# Fitting a minibinder to serine acetyltransferase

The starting design is a 76-residue minibinder whose three helices lie against a mostly helical patch of bacterial serine acetyltransferase.

Target sequence: MNVYKWYKVSRVLYEWKIPFIPGFITYLIRFIFGCYIPFSARIGKRTTLGYGGLGIVIHRRAIIGDNCIINAGVTIGGTSKKNNVPKLGDKVYVGTGAKILGPVSIGNNVVIGANAVVLKDIPDNCMVVGIPAKIVKTDINIDNYL

Starting design: SEKEIKKLKEDIEEKLKELIKLLLSDDGDEEKIEIMEKRVKKKFKKFEKLMEKNNEKGLFKGFLQKIIVKIIFDAI

The predicted pose of the binder on its target:
Amino acid sequence: MNVYKWYKVSRVLYEWKIPFIPGFITYLIRFIFGCYIPFSARIGKRTTLGYGGLGIVIHRRAIIGDNCIINAGVTIGGTSKKNNVPKLGDKVYVGTGAKILGPVSIGNNVVIGANAVVLKDIPDNCMVVGIPAKIVKTDINIDNYL
Amino acid sequence: SEKEIKKLKEDIEEKLKELIKLLLSDDGDEEKIEIMEKRVKKKFKKFEKLMEKNNEKGLFKGFLQKIIVKIIFDAI
Repeated sequence: MNVYKWYKVSRVLYEWKIPFIPGFITYLIRFIFGCYIPFSARIGKRTTLGYGGLGIVIHRRAIIGDNCIINAGVTIGGTSKKNNVPKLGDKVYVGTGAKILGPVSIGNNVVIGANAVVLKDIPDNCMVVGIPAKIVKTDINIDNYL
Repeated sequence: SEKEIKKLKEDIEEKLKELIKLLLSDDGDEEKIEIMEKRVKKKFKKFEKLMEKNNEKGLFKGFLQKIIVKIIFDAI
């Protein structure tokens, strides 16, 4: 059983304005898989939630593109209810335990190192590591991680 | 008519069950899922229109919830 598939069921029902059931599925995902993958987040096609989603927390308004890899223990969150929340492009690799916090935009074809703390916008085609995250490579090709 | 409504309810239940199974399956590709979503949504519009004609528009959501709960329970 795959967490993304159950998230997708919840998302489809949410888009059809079905009350209560999307939230119930989000609750079951948390209880069964140990992660918070809410129906209200937009998570693109072919995006993988690593290790069955274990320890992943995704903000209810987060936007995540296609063909991403979100590893275990990752937090994608905001800093307040009034701020925009993280938006990730396509082909983003998010290493285990990384934290993407606040109203930041992550470009396409980006690698975020394990346990990195991302607090600023990250352009396309780069690798970031560390606390706070800093660019350590540019012009990368993400295909080696997909 | 009541017969038309009953037939449409049965069709919606069958197609919604197929869609949820497709969403949960390894067979479902993006194109198949999109096509089936469109088909089910079209049937929802038709059913909603019939319920409005009979002054029963509020029952549409309740019907869908009942069917969806049954399908999800069977899928677990």

The binder's first helix runs along the target from Lys5 to Trp16. Its second also meets target Trp16 and reaches Lys45 and Arg46 in a target loop. Its third covers a hydrophobic stretch that includes target Trp6, Ile18 and Ile21. All structures and binding effects described here are computed predictions, and none comes from an experiment.

Each variant edits the working design, meaning the best binder so far. Edited positions always belong to the binder.

## 1. Positions 24 and 37

Leu24 rests on target Lys5, Trp6 and Val9, and Glu37 on target Val12 and Trp16. What comes of methionine in place of Leu24 and lysine in place of Glu37?

Prediction: The score is about level, so neither edit is kept. Met24 loses target Val9 but gains a backbone hydrogen bond with target Lys5, while Lys37 forms a salt bridge with target Glu15. These changes may offset one another.

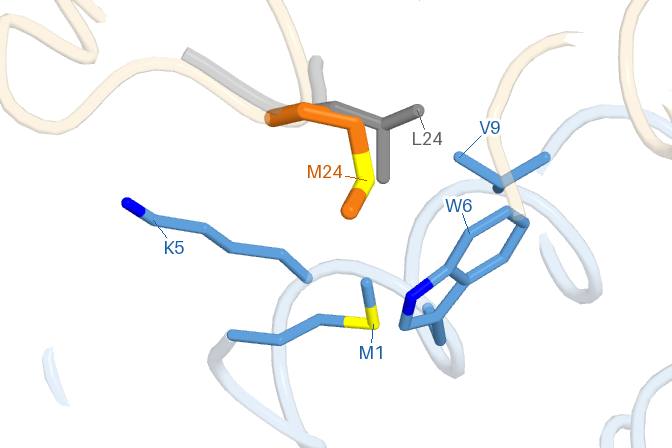
Methionine (orange) in place of Leu24 (gray), with target Lys5, Trp6 and Val9 in blue. Dashes in these pictures mark polar contacts in a single prediction; only those that persist from model to model count as bonds in the text.

## 2. Position 19

Leu19, in the first helix, leans on target Trp16. How does asparagine in place of Leu19 fare?

Prediction: It is expected to hurt and is dropped. Asn19 still reaches the tryptophan, but a small polar amide probably covers the ring less well than leucine.

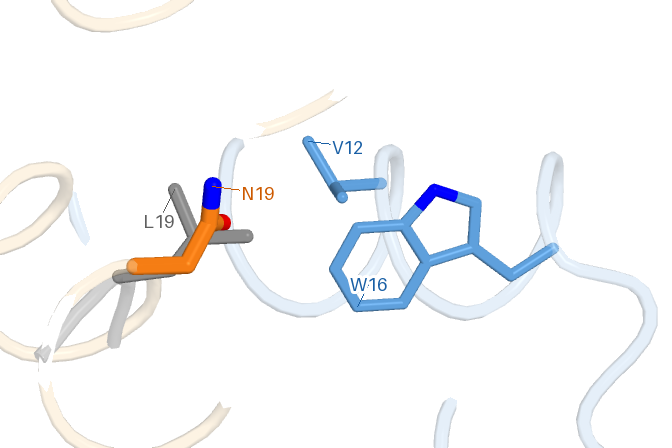
Asparagine in place of Leu19, with target Val12 and Trp16.

## 3. Positions 23 and 69

Leu23 touches target Lys8, Val9 and Val12, while Val69 touches target Ile21. What follows from isoleucine in place of both Leu23 and Val69?

Prediction: The pair is superior by the score and enters the working design. Ile23 gives up target Val12, Ile69 reaches target Phe24, and binder Glu37 gains a salt bridge with target Lys8, though it also nears the like charge of target Glu15. Wider hydrophobic coverage may help, but neither edit can be credited alone.

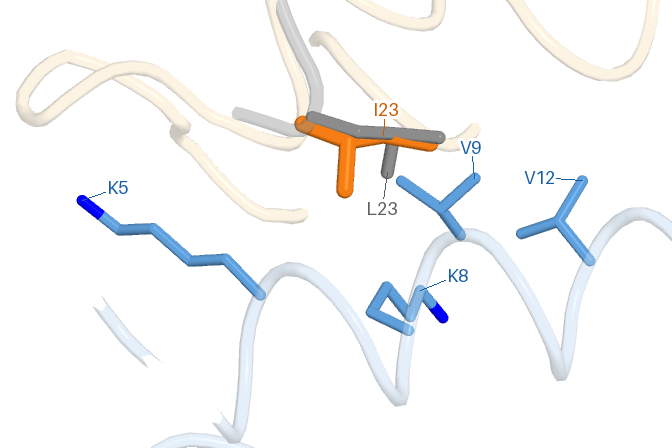
Isoleucine in place of Leu23, with target Lys8, Val9 and Val12.

## 4. Position 65

Gln65, in the third helix, lies against target Pro19 and Ile21 and hydrogen-bonds to the proline's backbone. Does asparagine in place of Gln65 matter?

Prediction: Little change is expected, and glutamine stays. The shorter amide touches both residues without the hydrogen bond, suggesting that this bond contributes little.

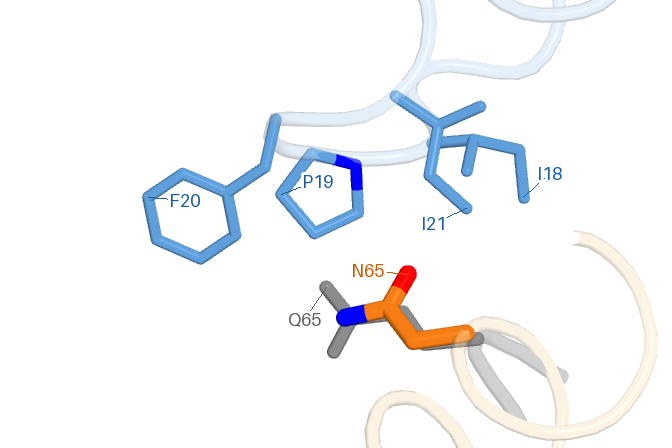
Asparagine in place of Gln65, with target Pro19 and Ile21.

## 5. Position 24

Leu24 sits at the end of the first helix, against target Lys5, Trp6 and Val9. What does arginine in place of Leu24 do?

Prediction: The predicted loss is large, so leucine remains. The binder can no longer be placed reliably on the target. A charged group is probably costly on this nonpolar patch.

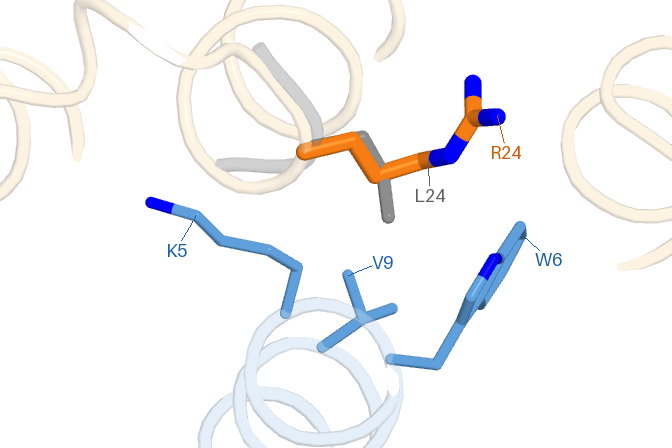
Arginine in place of Leu24, with target Lys5, Trp6 and Val9.

## 6. Position 37

Glu37 pairs with target Lys8, touches target Val12 and Trp16, and lies near target Glu15. What about aspartate in place of Glu37?

Prediction: The variant scores much the same and is set aside. Asp37 exchanges those contacts for a hydrogen bond to target Trp16. Relief from the neighboring negative charge may help balance the lost salt bridge.

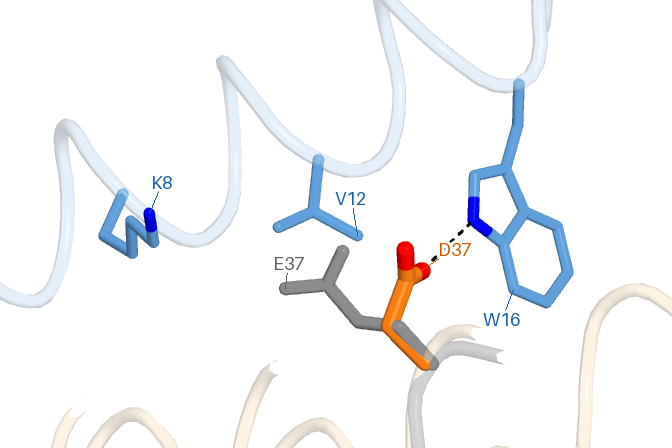
Aspartate in place of Glu37, with target Lys8, Val12 and Trp16.

## 7. Position 20

Ile20, in the first helix, only grazes target Val9. How does phenylalanine in place of Ile20 compare?

Prediction: It is roughly a tie, and isoleucine stays. The ring settles against target Val9 and Leu13, so added contact need not bring a predicted gain.

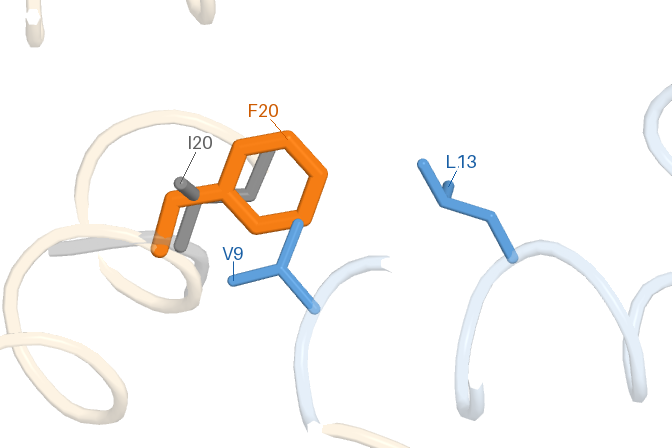
Phenylalanine in place of Ile20, with target Val9 and Leu13.

## 8. Position 65

Gln65 still touches target Pro19 and Ile21, with its hydrogen bond to the proline's backbone. What happens with tyrosine in place of Gln65?

Prediction: This variant is inferior by the score and is discarded. Tyr65 meets both residues without the hydrogen bond, and binder Ile69 loses target Phe24. Since asparagine gives up the same bond harmlessly, the ring's bulk is the likelier cause.

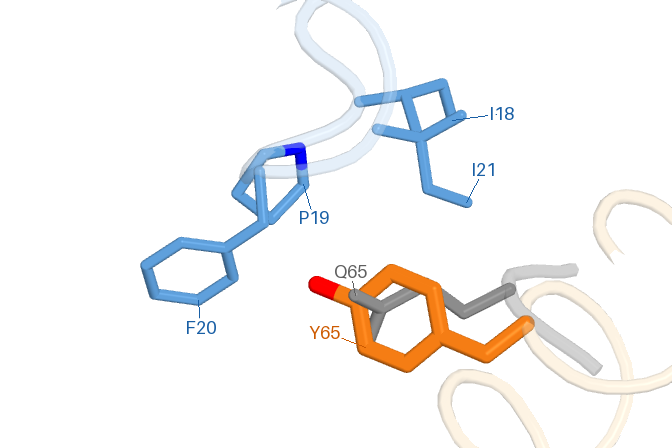
Tyrosine in place of Gln65, with target Pro19 and Ile21.

## 9. Position 30

Glu30, in the second helix, rests against target Lys45. Does aspartate in place of Glu30 make a difference?

Prediction: Hardly any by the score, so glutamate stays. Asp30 keeps that contact and adds a salt bridge with target Arg46, which may be worth little if water competes for both charges.

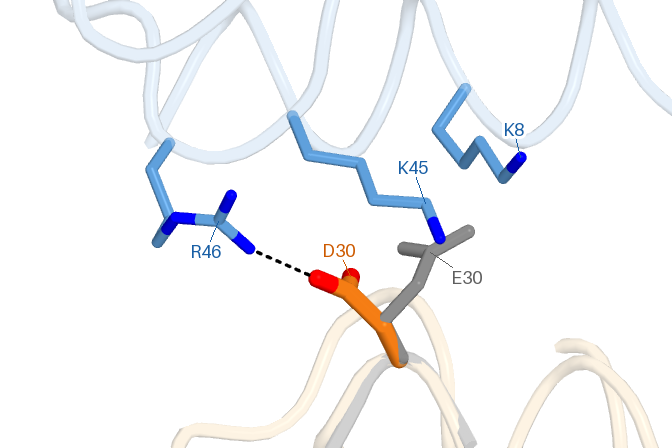
Aspartate in place of Glu30, with target Lys45 and Arg46.

## 10. Positions 44 and 68

Phe44 meets target Trp16, and Ile68 nestles among target Leu13, Ile18 and Ile21. What results from methionine in place of Phe44 and phenylalanine in place of Ile68?

Prediction: Together they are expected to hurt badly, and both are dropped. Their contacts persist and Phe68 adds target Trp16, but other third-helix residues lose target Phe24 and Ile25. The larger ring may prop that helix away, although Met44 could share the blame.

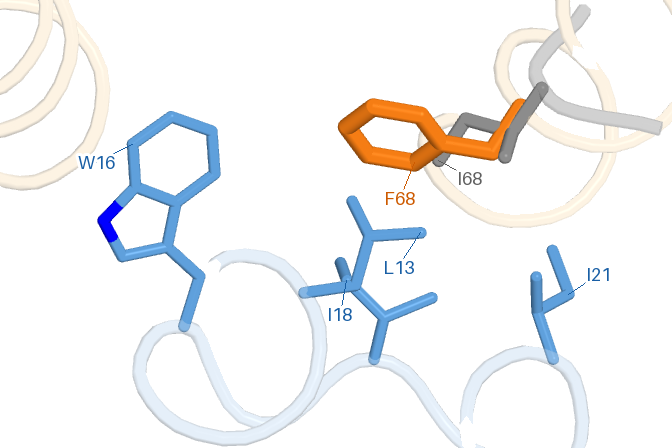
Phenylalanine in place of Ile68, with target Leu13, Trp16, Ile18 and Ile21.

## 11. Positions 19 and 64

Leu19 contacts target Trp16, while Leu64 just brushes target Ile18. How does tyrosine in place of both Leu19 and Leu64 turn out?

Prediction: The effect is about neutral, and neither is kept. Tyr19 adds target Val12 and Tyr64 rests on target Ile18, but binder Glu37 loses its salt bridge and packing. One set of contacts seems to replace another.

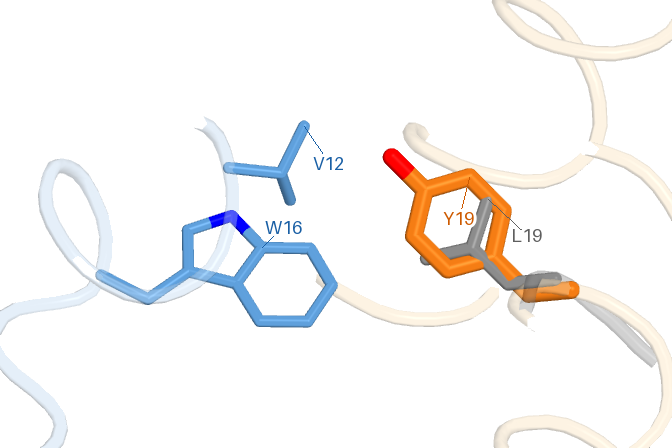
Tyrosine in place of Leu19, with target Val12 and Trp16.

## 12. Positions 44 and 68

Phe44 again starts on target Trp16, and Ile68 on target Leu13, Ile18 and Ile21. What of tryptophan in place of Phe44 with threonine in place of Ile68?

Prediction: A predicted loss leaves the working design unchanged. Trp44 adds target Ile18 and Thr68 keeps its neighbors, but binder Ile72 loses target Ile25 and binder Glu37 loses target Trp16. Threonine's polarity or tryptophan's size could be responsible.

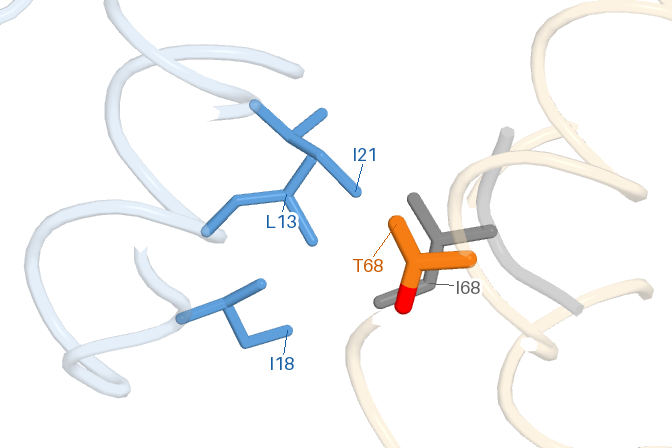
Threonine in place of Ile68, with target Leu13, Ile18 and Ile21.

## 13. Position 24

Leu24 touches the target's positively charged Lys5 as well as its Trp6 and Val9. How does glutamate in place of Leu24 fare?

Prediction: It is far inferior by the score and is rejected. No dependable bound arrangement emerges. With both charges faring poorly and methionine tolerated in a paired edit, this position appears to need a nonpolar side chain.

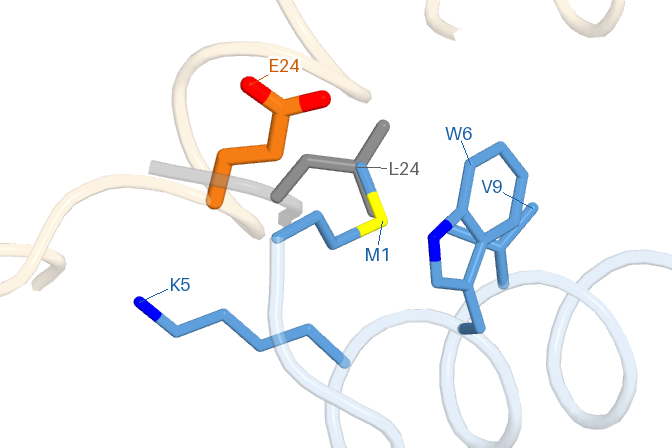
Glutamate in place of Leu24, with target Lys5, Trp6 and Val9.

## 14. Position 41

Lys41, in the second helix, lies against target Trp16. What does tyrosine in place of Lys41 bring?

Prediction: It brings a predicted gain and is carried forward. Tyr41 meets the same tryptophan, while binder Ile20 gains target Val9 and binder Phe44 gains target Ile18. An aromatic ring plausibly offers tryptophan a broader, firmer surface than flexible lysine does.

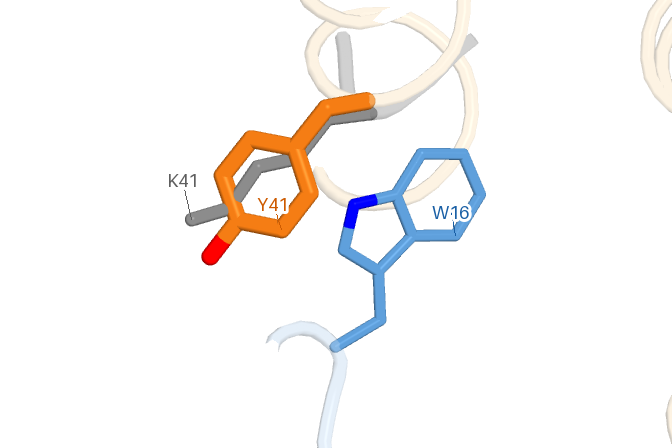
Tyrosine in place of Lys41, with target Trp16.

## 15. Position 69

Ile69 now spans target Ile21 and Phe24. What is the effect of glutamate in place of Ile69?

Prediction: The edit is expected to hurt, so isoleucine stays. Glu69 holds only target Ile21, and binder Ile72 loses target Ile25. A carboxylate probably gives up water here without finding a polar partner.

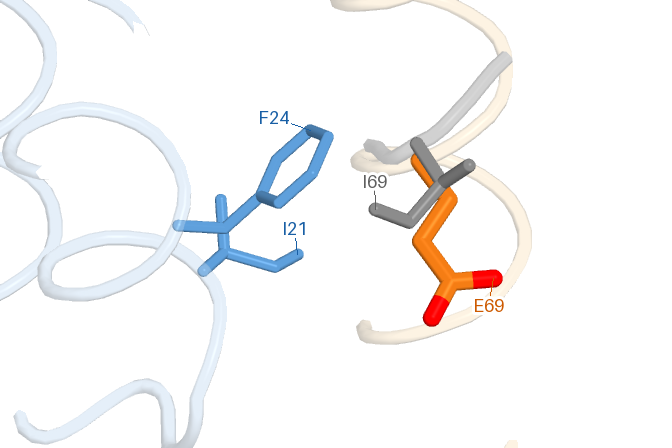
Glutamate in place of Ile69, with target Ile21 and Phe24.

## 16. Position 75

Ala75, at the end of the third helix, touches target Trp6. What happens with proline in place of Ala75?

Prediction: A large predicted loss rules it out. Pro75 makes no lasting target contact, binder Ile76 loses target Trp6, and binder Ile69 loses target Phe24. Proline lacks a backbone amide hydrogen and likely distorts the helix end.

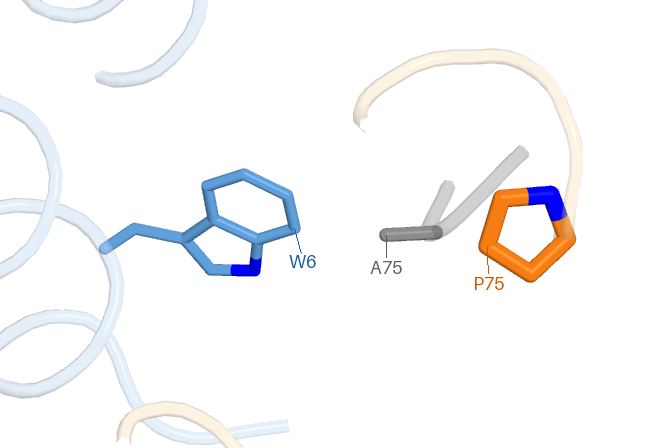
Proline in place of Ala75, with target Trp6.

## 17. Position 61

Lys61, in the third helix, has no consistent contact with the target. Does isoleucine in place of Lys61 change anything?

Prediction: It is expected to help and joins the working design. Ile61 rests on target Pro19, probably extending the hydrophobic interface over that nonpolar ring.

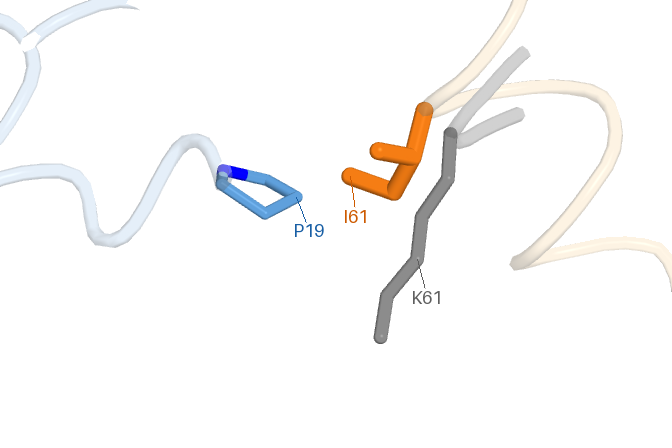
Isoleucine in place of Lys61, with target Pro19.

## 18. Position 26

Asp26, in the loop after the first helix, forms a salt bridge with target Lys5. How does glutamate in place of Asp26 compare?

Prediction: The two are about even by the score, and aspartate stays. Glu26 finds no stable partner on the target, which suggests that the bridge is dispensable.

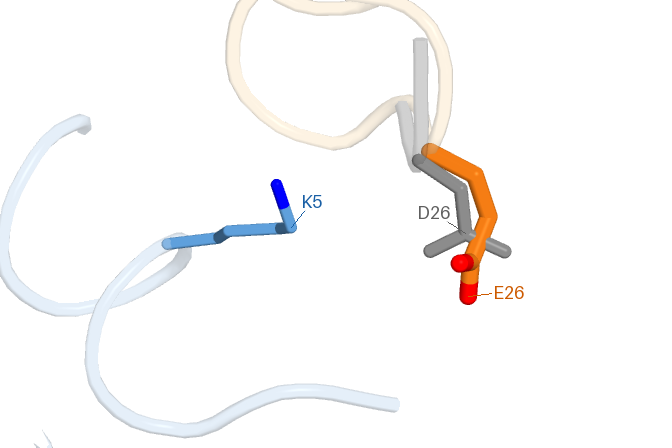
Glutamate in place of Asp26, with target Lys5.

## What the target wants

The best design overall carries isoleucine in place of Leu23, Lys61 and Val69, and tyrosine in place of Lys41. It is far superior to the start by the score, and its interface is predicted with confidence.

Final design: SEKEIKKLKEDIEEKLKELIKLILSDDGDEEKIEIMEKRVYKKFKKFEKLMEKNNEKGLFIGFLQKIIIKIIFDAI

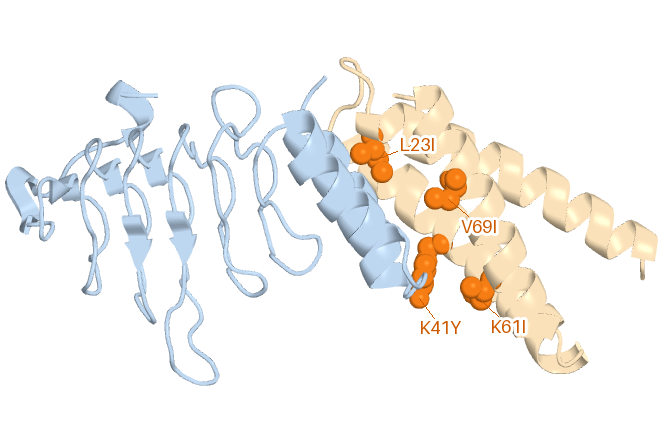
The final complex, with the target pale blue, the binder pale orange and the changed side chains as orange spheres.

The predictions favor nonpolar coverage of three areas. Around target Trp6 and Val9, they favor binder Leu24 and an undistorted helix end at binder Ala75. Around target Trp16, they favor a sizable hydrophobic residue at binder position 19 and an aromatic ring at 41. Along target Pro19, Ile21 and Phe24, they favor isoleucine at binder positions 61 and 69, with a modest amide at 65. Binder Phe44 and Ile68 are best retained, although they are only tested together.

The predictions disfavor charge at binder positions 24 and 69, a small polar residue at 19, a bulky ring at 65 and proline at 75. Making or breaking salt bridges at binder positions 26, 30 and 37 changes little, so predicted binding appears to depend mainly on hydrophobic side chains of the right size.